# Fitting a helical minibinder to a STAS domain

How does a small protein grip a surface that is partly oily and partly charged? Nonpolar side chains gain from being buried, provided the shapes match, while charged groups pay to leave water unless they find a partner. The site considered here, on a STAS domain-containing protein from Pasteurellaceae, poses both problems: its helices display leucines and aromatic rings, with acidic and basic residues close by.

The target sequence is: MKPQKILQWGVQQNNESLFVKLSGELTRDTLLPLWKQRASFLSPKGNQHIYWDLKDLERVDSAGFTLLAELLNYYQKQTPNCLIHVPEVVKTLADLFDLTDWLNTFLVCDNKKCCQY

The starting minibinder is: NLPGESPEQRKRRIFMMLFELLDLFVEYKKSGGDPNIRAKIVRLVNILEASGSDISRLLARKIRRLL

Structure prediction before any mutation:
């Protein structure tokens, strides 16, 4: 029996950081619950930086990449965003859409190495 | 805008168009440049550049230059 396709997310924070972990599948079949909450599921305070942990994403398609891009674009207007543990499929999709330079802006956070690769 | 459409309904519709655009671009590349897929892409790019959000306009412009 195969597991159901799902997207899960968790948020942890301290005074300086919001850590957002995305797990499972980020695809056309799974993204709608997070998309509906896209503007409200994080409330960065003060100078908190957002760290998007993508280590446990098992599958990403073009729709999922679109949601990720929208989230990064939305929240970067409020505070710096950083990507950590970026899967190869996300880099491949970014390259396909000529967004590699844009994605790379989220790999360096405030002159500190937030994530490698 | 559509008649009676709420701002949230409009945002969902624009997001669905952006999703379709990126999905079509993936198909376009896999097909080796199918002109029927290209025409669908151009139509969506025109709409999204005119009425999309910041990220949807950026993506639409990138896709147009890759055609």
């Amino acid at each position: 029996m195969k597991p159901q396709k799902i997207l899960q997310w968790g948020v942890q924070q301290n005074n300086e950081s919001l850590f957002v972990k995305l797990s499972g599948e980020l695809t056309r079949d799974t993204l709608l619950p997070l998309w509906k909450q896209r503007a409200s599921f994080l409330s960065p305070k003060g100078n908190q930086h957002i760290y998007w942990d993508l280590k446990d994403l098992e599958r990403v398609d073009s729709a999922g990449f679109t949601l990720l891009a929208e989230l990064l674009n939305y929240y970067q207007k409020q505070t710096p965003n950083c990507l950590i543990h970026v899967p190869e499929v996300v880099k491949t999709l970014a390259d396909l859409f000529d967004l590699t330079d844009w994605l790379n802006t989220f790999l360096v956070c405030d002159n500190k190495k937030c994530c490698q690769y | 805008n559509l008649p009676g459409e709420s701002p949230e309904q409009r945002k969902r519709r624009i997001f669905m168009m952006l999703f379709e655009l990126l999905d079509l671009f993936v198909e376009y590349k896999k097909s080796g440049g199918d002109p029927n897929i290209r025409a669908k892409i151009v139509r969506l790019v025109n709409i999204l550049e005119a009425s999309g959000s910041d990220i949807s306009r950026l993506l639409a412009r990138k896709i147009r230059r890759l055609l």

The binder meets the target with its first and third helices. Each design mutates the current lead, meaning the best binder so far, and is compared with it. All structures and binding effects described here are predicted by computation, and none is measured in a laboratory.

## 1. D23A

Binder Asp23, in helix 1, forms a salt bridge with Arg28 in a target loop. If the binder is given D23A, it is predicted to bind about as well as before.

Ala23 only grazes target Arg28 and Ser62, and binder Leu58 loses its packing against target Leu99. The salt bridge seems to be worth little, perhaps because water competes for both charges. The starting binder remains the current lead.

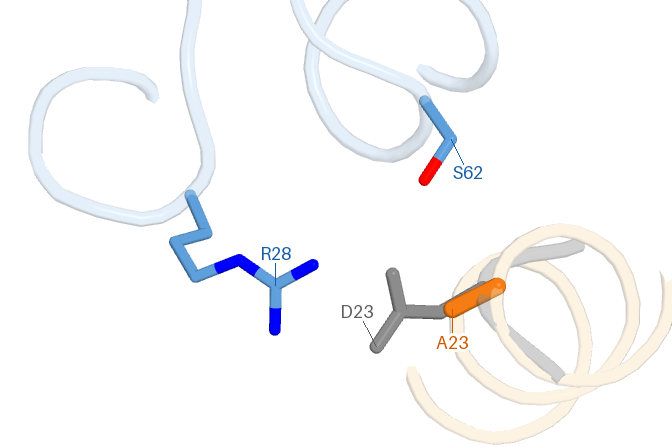
D23A is shown with the old side chain in gray, the new one in orange, and target Arg28 and Ser62 in blue. In every panel, a dashed line is a polar contact in that particular model; a bond that most other predictions lack is treated as absent in the text.

## 2. D23W

The same aspartate, partner of target Arg28, now becomes a large aromatic residue. The binder is modified through D23W, and its predicted affinity falls.

Like alanine, Trp23 scarcely reaches target Arg28 and Ser62, and binder Leu58 again parts from target Leu99. The contacts therefore do not explain the difference. Possibly the bulky indole is awkward to accommodate here.

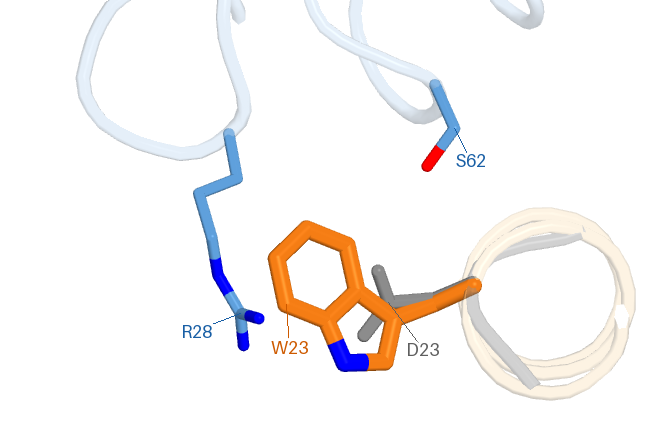
D23W is shown beside target Arg28 and Ser62.

## 3. F25Y

Binder Phe25, in helix 1, rests against target Leu96 and Phe97, and tyrosine adds a hydroxyl to its ring. For predicted binding, F25Y is essentially inconsequential.

Tyr25 keeps the same partners, which suggests that the ring does the work and the hydroxyl is merely tolerated. The mutation is not kept.

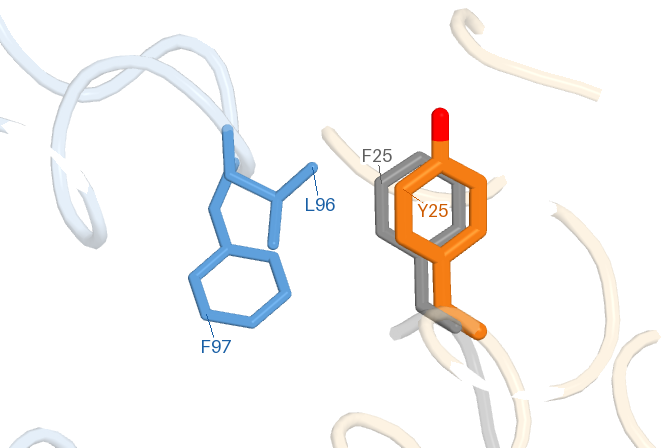
F25Y is shown with target Leu96 and Phe97.

## 4. K11R

Binder Lys11, in helix 1, makes only glancing contact with target Trp35 and Arg38. In terms of modelled binding, K11R leaves the binder on par with the current lead.

Arg11 lies near the like charge of target Arg38. Exchanging one flexible cation for another probably offers nothing new to an already positive patch, and lysine stays.

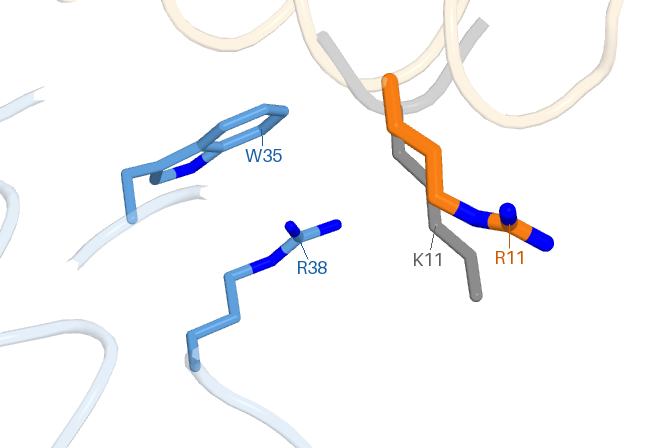
K11R is shown near target Trp35 and Arg38.

## 5. E8Q

Consider E8Q, which neutralizes a helix 1 glutamate that forms a salt bridge with target Arg38. Relative to the current lead, computed affinity is lowered.

Gln8 merely brushes target Trp35, Lys36 and Arg38. Because glutamine is nearly the same shape as glutamate, the missing charge is the likely cause. Compare design 1: salt bridges in the same interface need not be equally valuable.

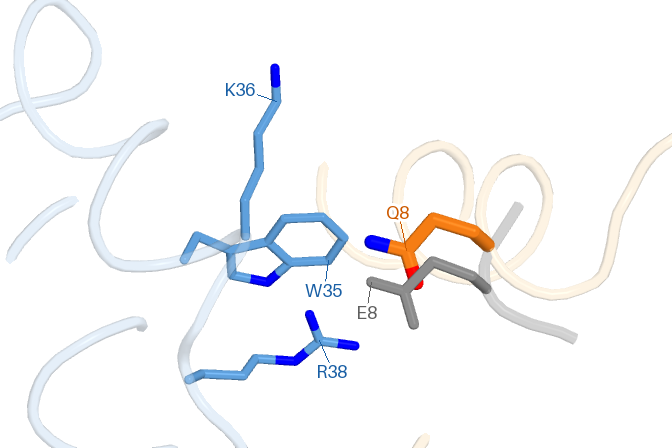
E8Q is shown with target Trp35, Lys36 and Arg38.

## 6. L22M

Binder Leu22, in helix 1, leans on target Phe97. Given L22M, the binder is expected to hold the target much as it did before.

Met22 retains that contact and also reaches target Phe65. The extra reach may be offset by the cost of ordering a more flexible side chain. The current lead is unchanged.

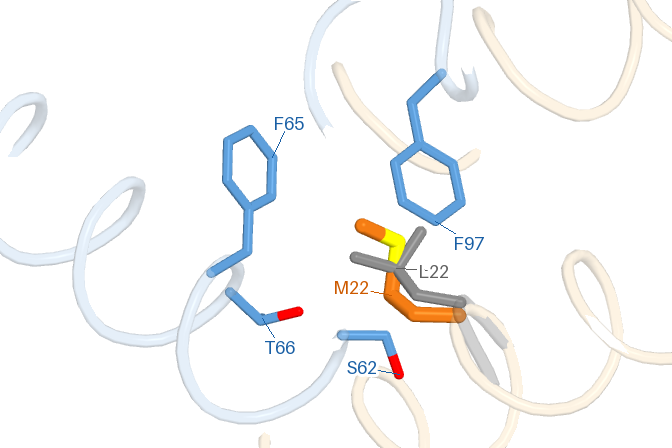
L22M is shown among target Ser62, Phe65, Thr66 and Phe97.

## 7. F15Y and K62Y

Binder Phe15, in helix 1, nestles among target Leu31, Trp35, Thr66 and Leu67. Binder Lys62, in helix 3, lies against target Asp98 and Leu99, forming a salt bridge with Asp98 and a hydrogen bond to its backbone. The binder is modified through both F15Y and K62Y, and its predicted affinity falls sharply.

No reliable bound arrangement emerges, so new contacts cannot be described. Burying a hydroxyl at position 15 could be costly, as could removing the charge at position 62, but this design cannot separate the effects.

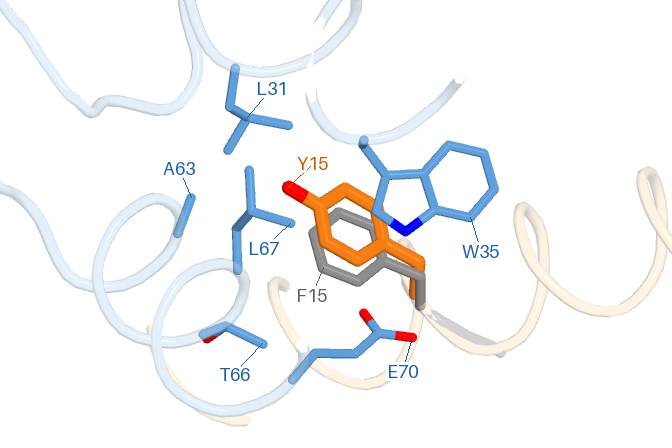
F15Y, with the variant overlaid on the earlier design's pose, is shown with target Leu31, Trp35, Ala63, Thr66, Leu67 and Glu70.

## 8. I55H

Binder Ile55, in helix 3, fits against target Ala69, Glu70, Asn73 and Trp102. For predicted binding, I55H is very harmful.

This variant cannot be placed on the target with confidence. A plausible reading is that a flat, polar imidazole cannot replace a branched hydrocarbon in a sheltered spot, where its nitrogens would need hydrogen-bonding partners.

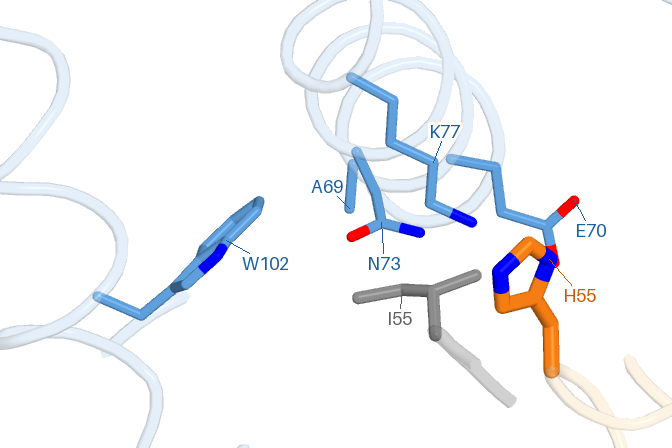
I55H is shown with target Ala69, Glu70, Asn73, Lys77 and Trp102.

## 9. L58F

Binder Leu58, in helix 3, touches target Leu99. In terms of modelled binding, L58F makes the binder superior to the current lead.

Phe58 keeps target Leu99 and extends to Trp102. Elsewhere, binder Ile55 loses its packing with target Ala69, as does binder Lys62 with target Asp98. The larger ring probably covers enough nonpolar surface to outweigh those losses. This design becomes the current lead, and L58F is carried forward.

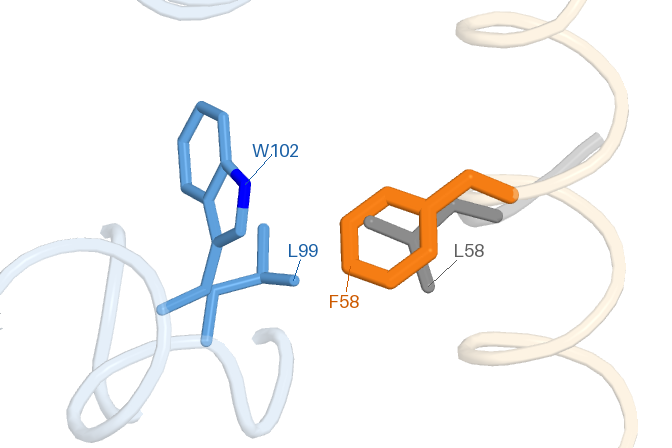
L58F is shown beside target Leu99 and Trp102.

## 10. K11S

Consider K11S. In the current lead, binder Lys11 lies against target Trp35 and near the positive charge of target Arg38. With serine, predicted affinity is neither appreciably raised nor lowered.

Ser11 still touches Trp35, and the close pairing of like charges is gone. Together with design 4, this suggests that neither length nor positive charge matters much here. The mutation is not kept.

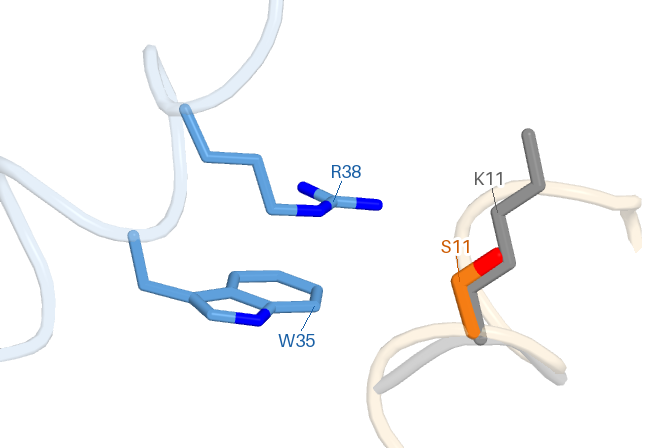
K11S is shown near target Trp35 and Arg38.

## 11. F15L

The ring of binder Phe15 contacts target Leu31, Trp35, Thr66 and Leu67. If the binder is given F15L, it is predicted to bind worse.

Of those partners, Leu15 keeps only Trp35. Some packing appears elsewhere, including binder Phe19 against target Leu31, but binder Val26 leaves target Leu96 and Phe97, and binder Asp54 loses a hydrogen bond to target Asn73. Leucine is hydrophobic, yet apparently too small to span this pocket.

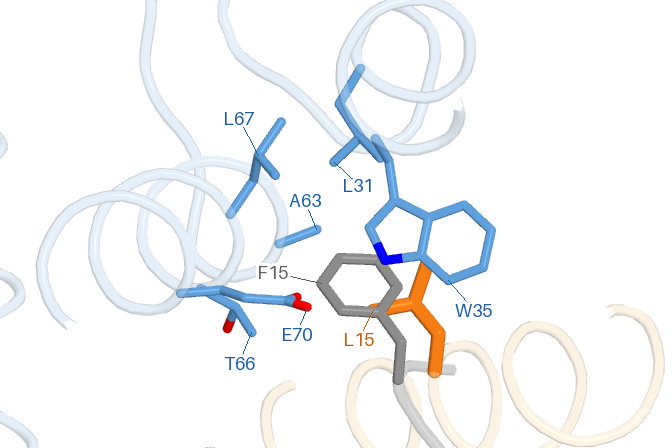
F15L is shown with target Leu31, Trp35, Ala63, Thr66, Leu67 and Glu70.

## 12. F19V

One turn further along helix 1, binder Phe19 packs only against target Ala63 in the current lead. The binder is modified through F19V, and its computed affinity rises substantially.

Val19 touches both Ala63 and Thr66 of the target, and binder Phe15 now reaches target Glu70 as well. The bulky ring may have been holding the helix away from the surface, so that a smaller residue lets it settle. F19V joins L58F in the current lead.

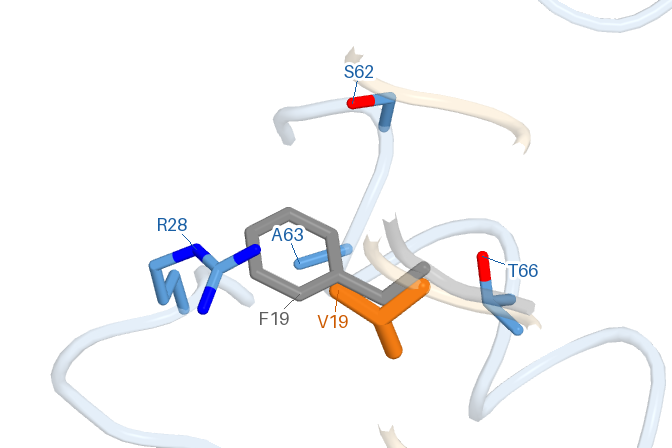
F19V is shown with target Arg28, Ser62, Ala63 and Thr66.

## 13. F25Y

This design repeats F25Y on the updated lead, where binder Phe25 still rests on target Leu96 and Phe97. For predicted binding, the mutation is again of little consequence.

Tyr25 now packs against target Phe97 and Asp98 and hydrogen-bonds to the latter. Among other shifts, binder Lys29 gains a hydrogen bond to the backbone of target Leu96, while binder Asp54 loses its bond to target Asn73. New hydrogen bonds often just replace bonds to water, which may explain the even result. Phenylalanine stays.

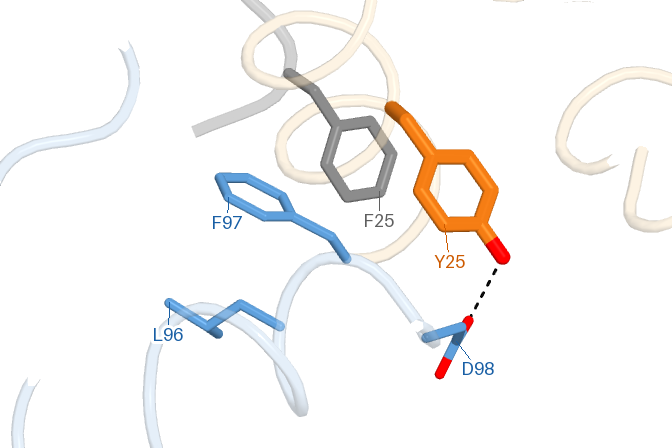
F25Y is shown with target Leu96, Phe97 and Asp98.

## 14. V19A

Binder Val19 contacts target Ala63 and Thr66, and alanine trims it to a methyl group. In terms of expected binding, V19A puts the binder level with the current lead.

Ala19 touches only Ala63, and binder Phe15 loses target Glu70. Both contacts gained in design 12 thus vanish at little apparent cost, so that improvement probably comes mainly from removing the ring. The current lead keeps valine.

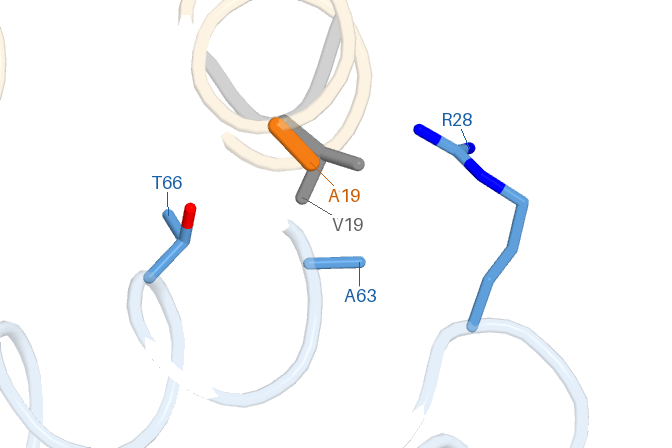
V19A is shown with target Arg28, Ala63 and Thr66.

## 15. F15E

Consider F15E, which puts a carboxylate in place of the ring lying among target Leu31, Trp35, Thr66, Leu67 and Glu70. Relative to the current lead, modelled affinity is lowered.

Glu15 touches and hydrogen-bonds to target Trp35 and forms a salt bridge with target Arg38, but gives up the rest of the pocket. Binder Glu8 also loses its own bridge to Arg38. As with leucine, the likely problem is an unfilled pocket, for which the new polar contacts do not compensate.

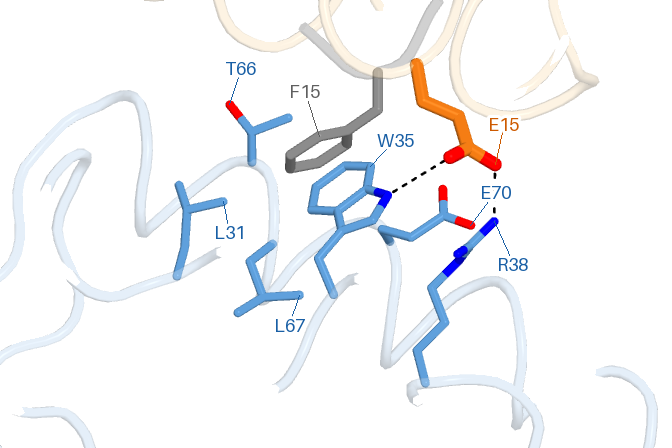
F15E is shown with target Leu31, Trp35, Arg38, Thr66, Leu67 and Glu70.

## 16. D23A and L59I

In the current lead, binder Asp23 forms a salt bridge with target Arg28 and a hydrogen bond to target Ser62, while binder Leu59, in helix 3, touches target Leu99. Given D23A and L59I together, the binder is predicted to bind better.

Ala23 only skims Ser62, and Ile59 stays on Leu99. Binder Met16 gains packing against target Arg28, and binder Ile55 against target Trp102. Binder Lys62 shifts its packing from target Leu99 to Asp98, and binder Lys11 leaves target Trp35. A subtle reseating of both helices may be responsible. D23A is neutral in design 1, but on a different background, and L59I is never tried alone, so neither can take the credit. Both are kept.

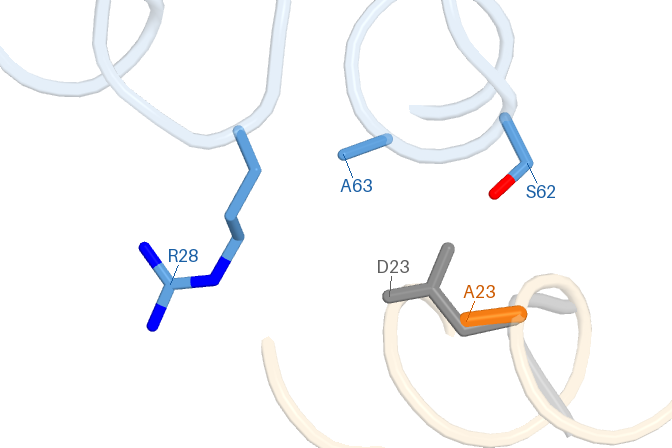
D23A is shown with target Arg28, Ser62 and Ala63.

## What this target wants from a binder

Design 16 is the best overall. It carries F19V, D23A, L58F and L59I, has a confidently modelled interface, and is predicted to bind far better than the starting binder.

Its sequence is: NLPGESPEQRKRRIFMMLVELLALFVEYKKSGGDPNIRAKIVRLVNILEASGSDISRFIARKIRRLL

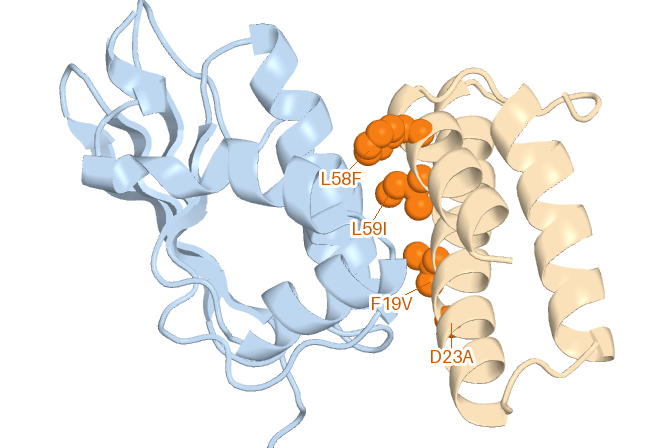
The final complex is shown with the target in pale blue, the binder in pale orange, and side chains that differ from the start as orange spheres.

On binder helix 1, the predictions favor matching size to the local surface. Position 15 calls for phenylalanine to span the pocket around target Leu31, Trp35 and Leu67, whereas position 19 calls for a small residue, valine or alanine, opposite target Ala63. A negative charge is preferred at position 8, facing target Arg38. Leucine or methionine at 22 and an aromatic ring at 25 cover target Phe97, while position 11 is permissive and the salt bridge at 23 appears dispensable.

On helix 3, they favor a nonpolar face toward target Leu99 and Trp102: isoleucine at 55, phenylalanine at 58 and an aliphatic residue at 59. The best design also pairs binder Asp54 and Lys62 with target Lys77 and Asp98, although neither pairing is tested alone.

The predictions argue against leucine or glutamate at 15, a bulky ring at 19 or 23, a neutral amide at 8, histidine at 55, and tyrosines at 15 and 62 together.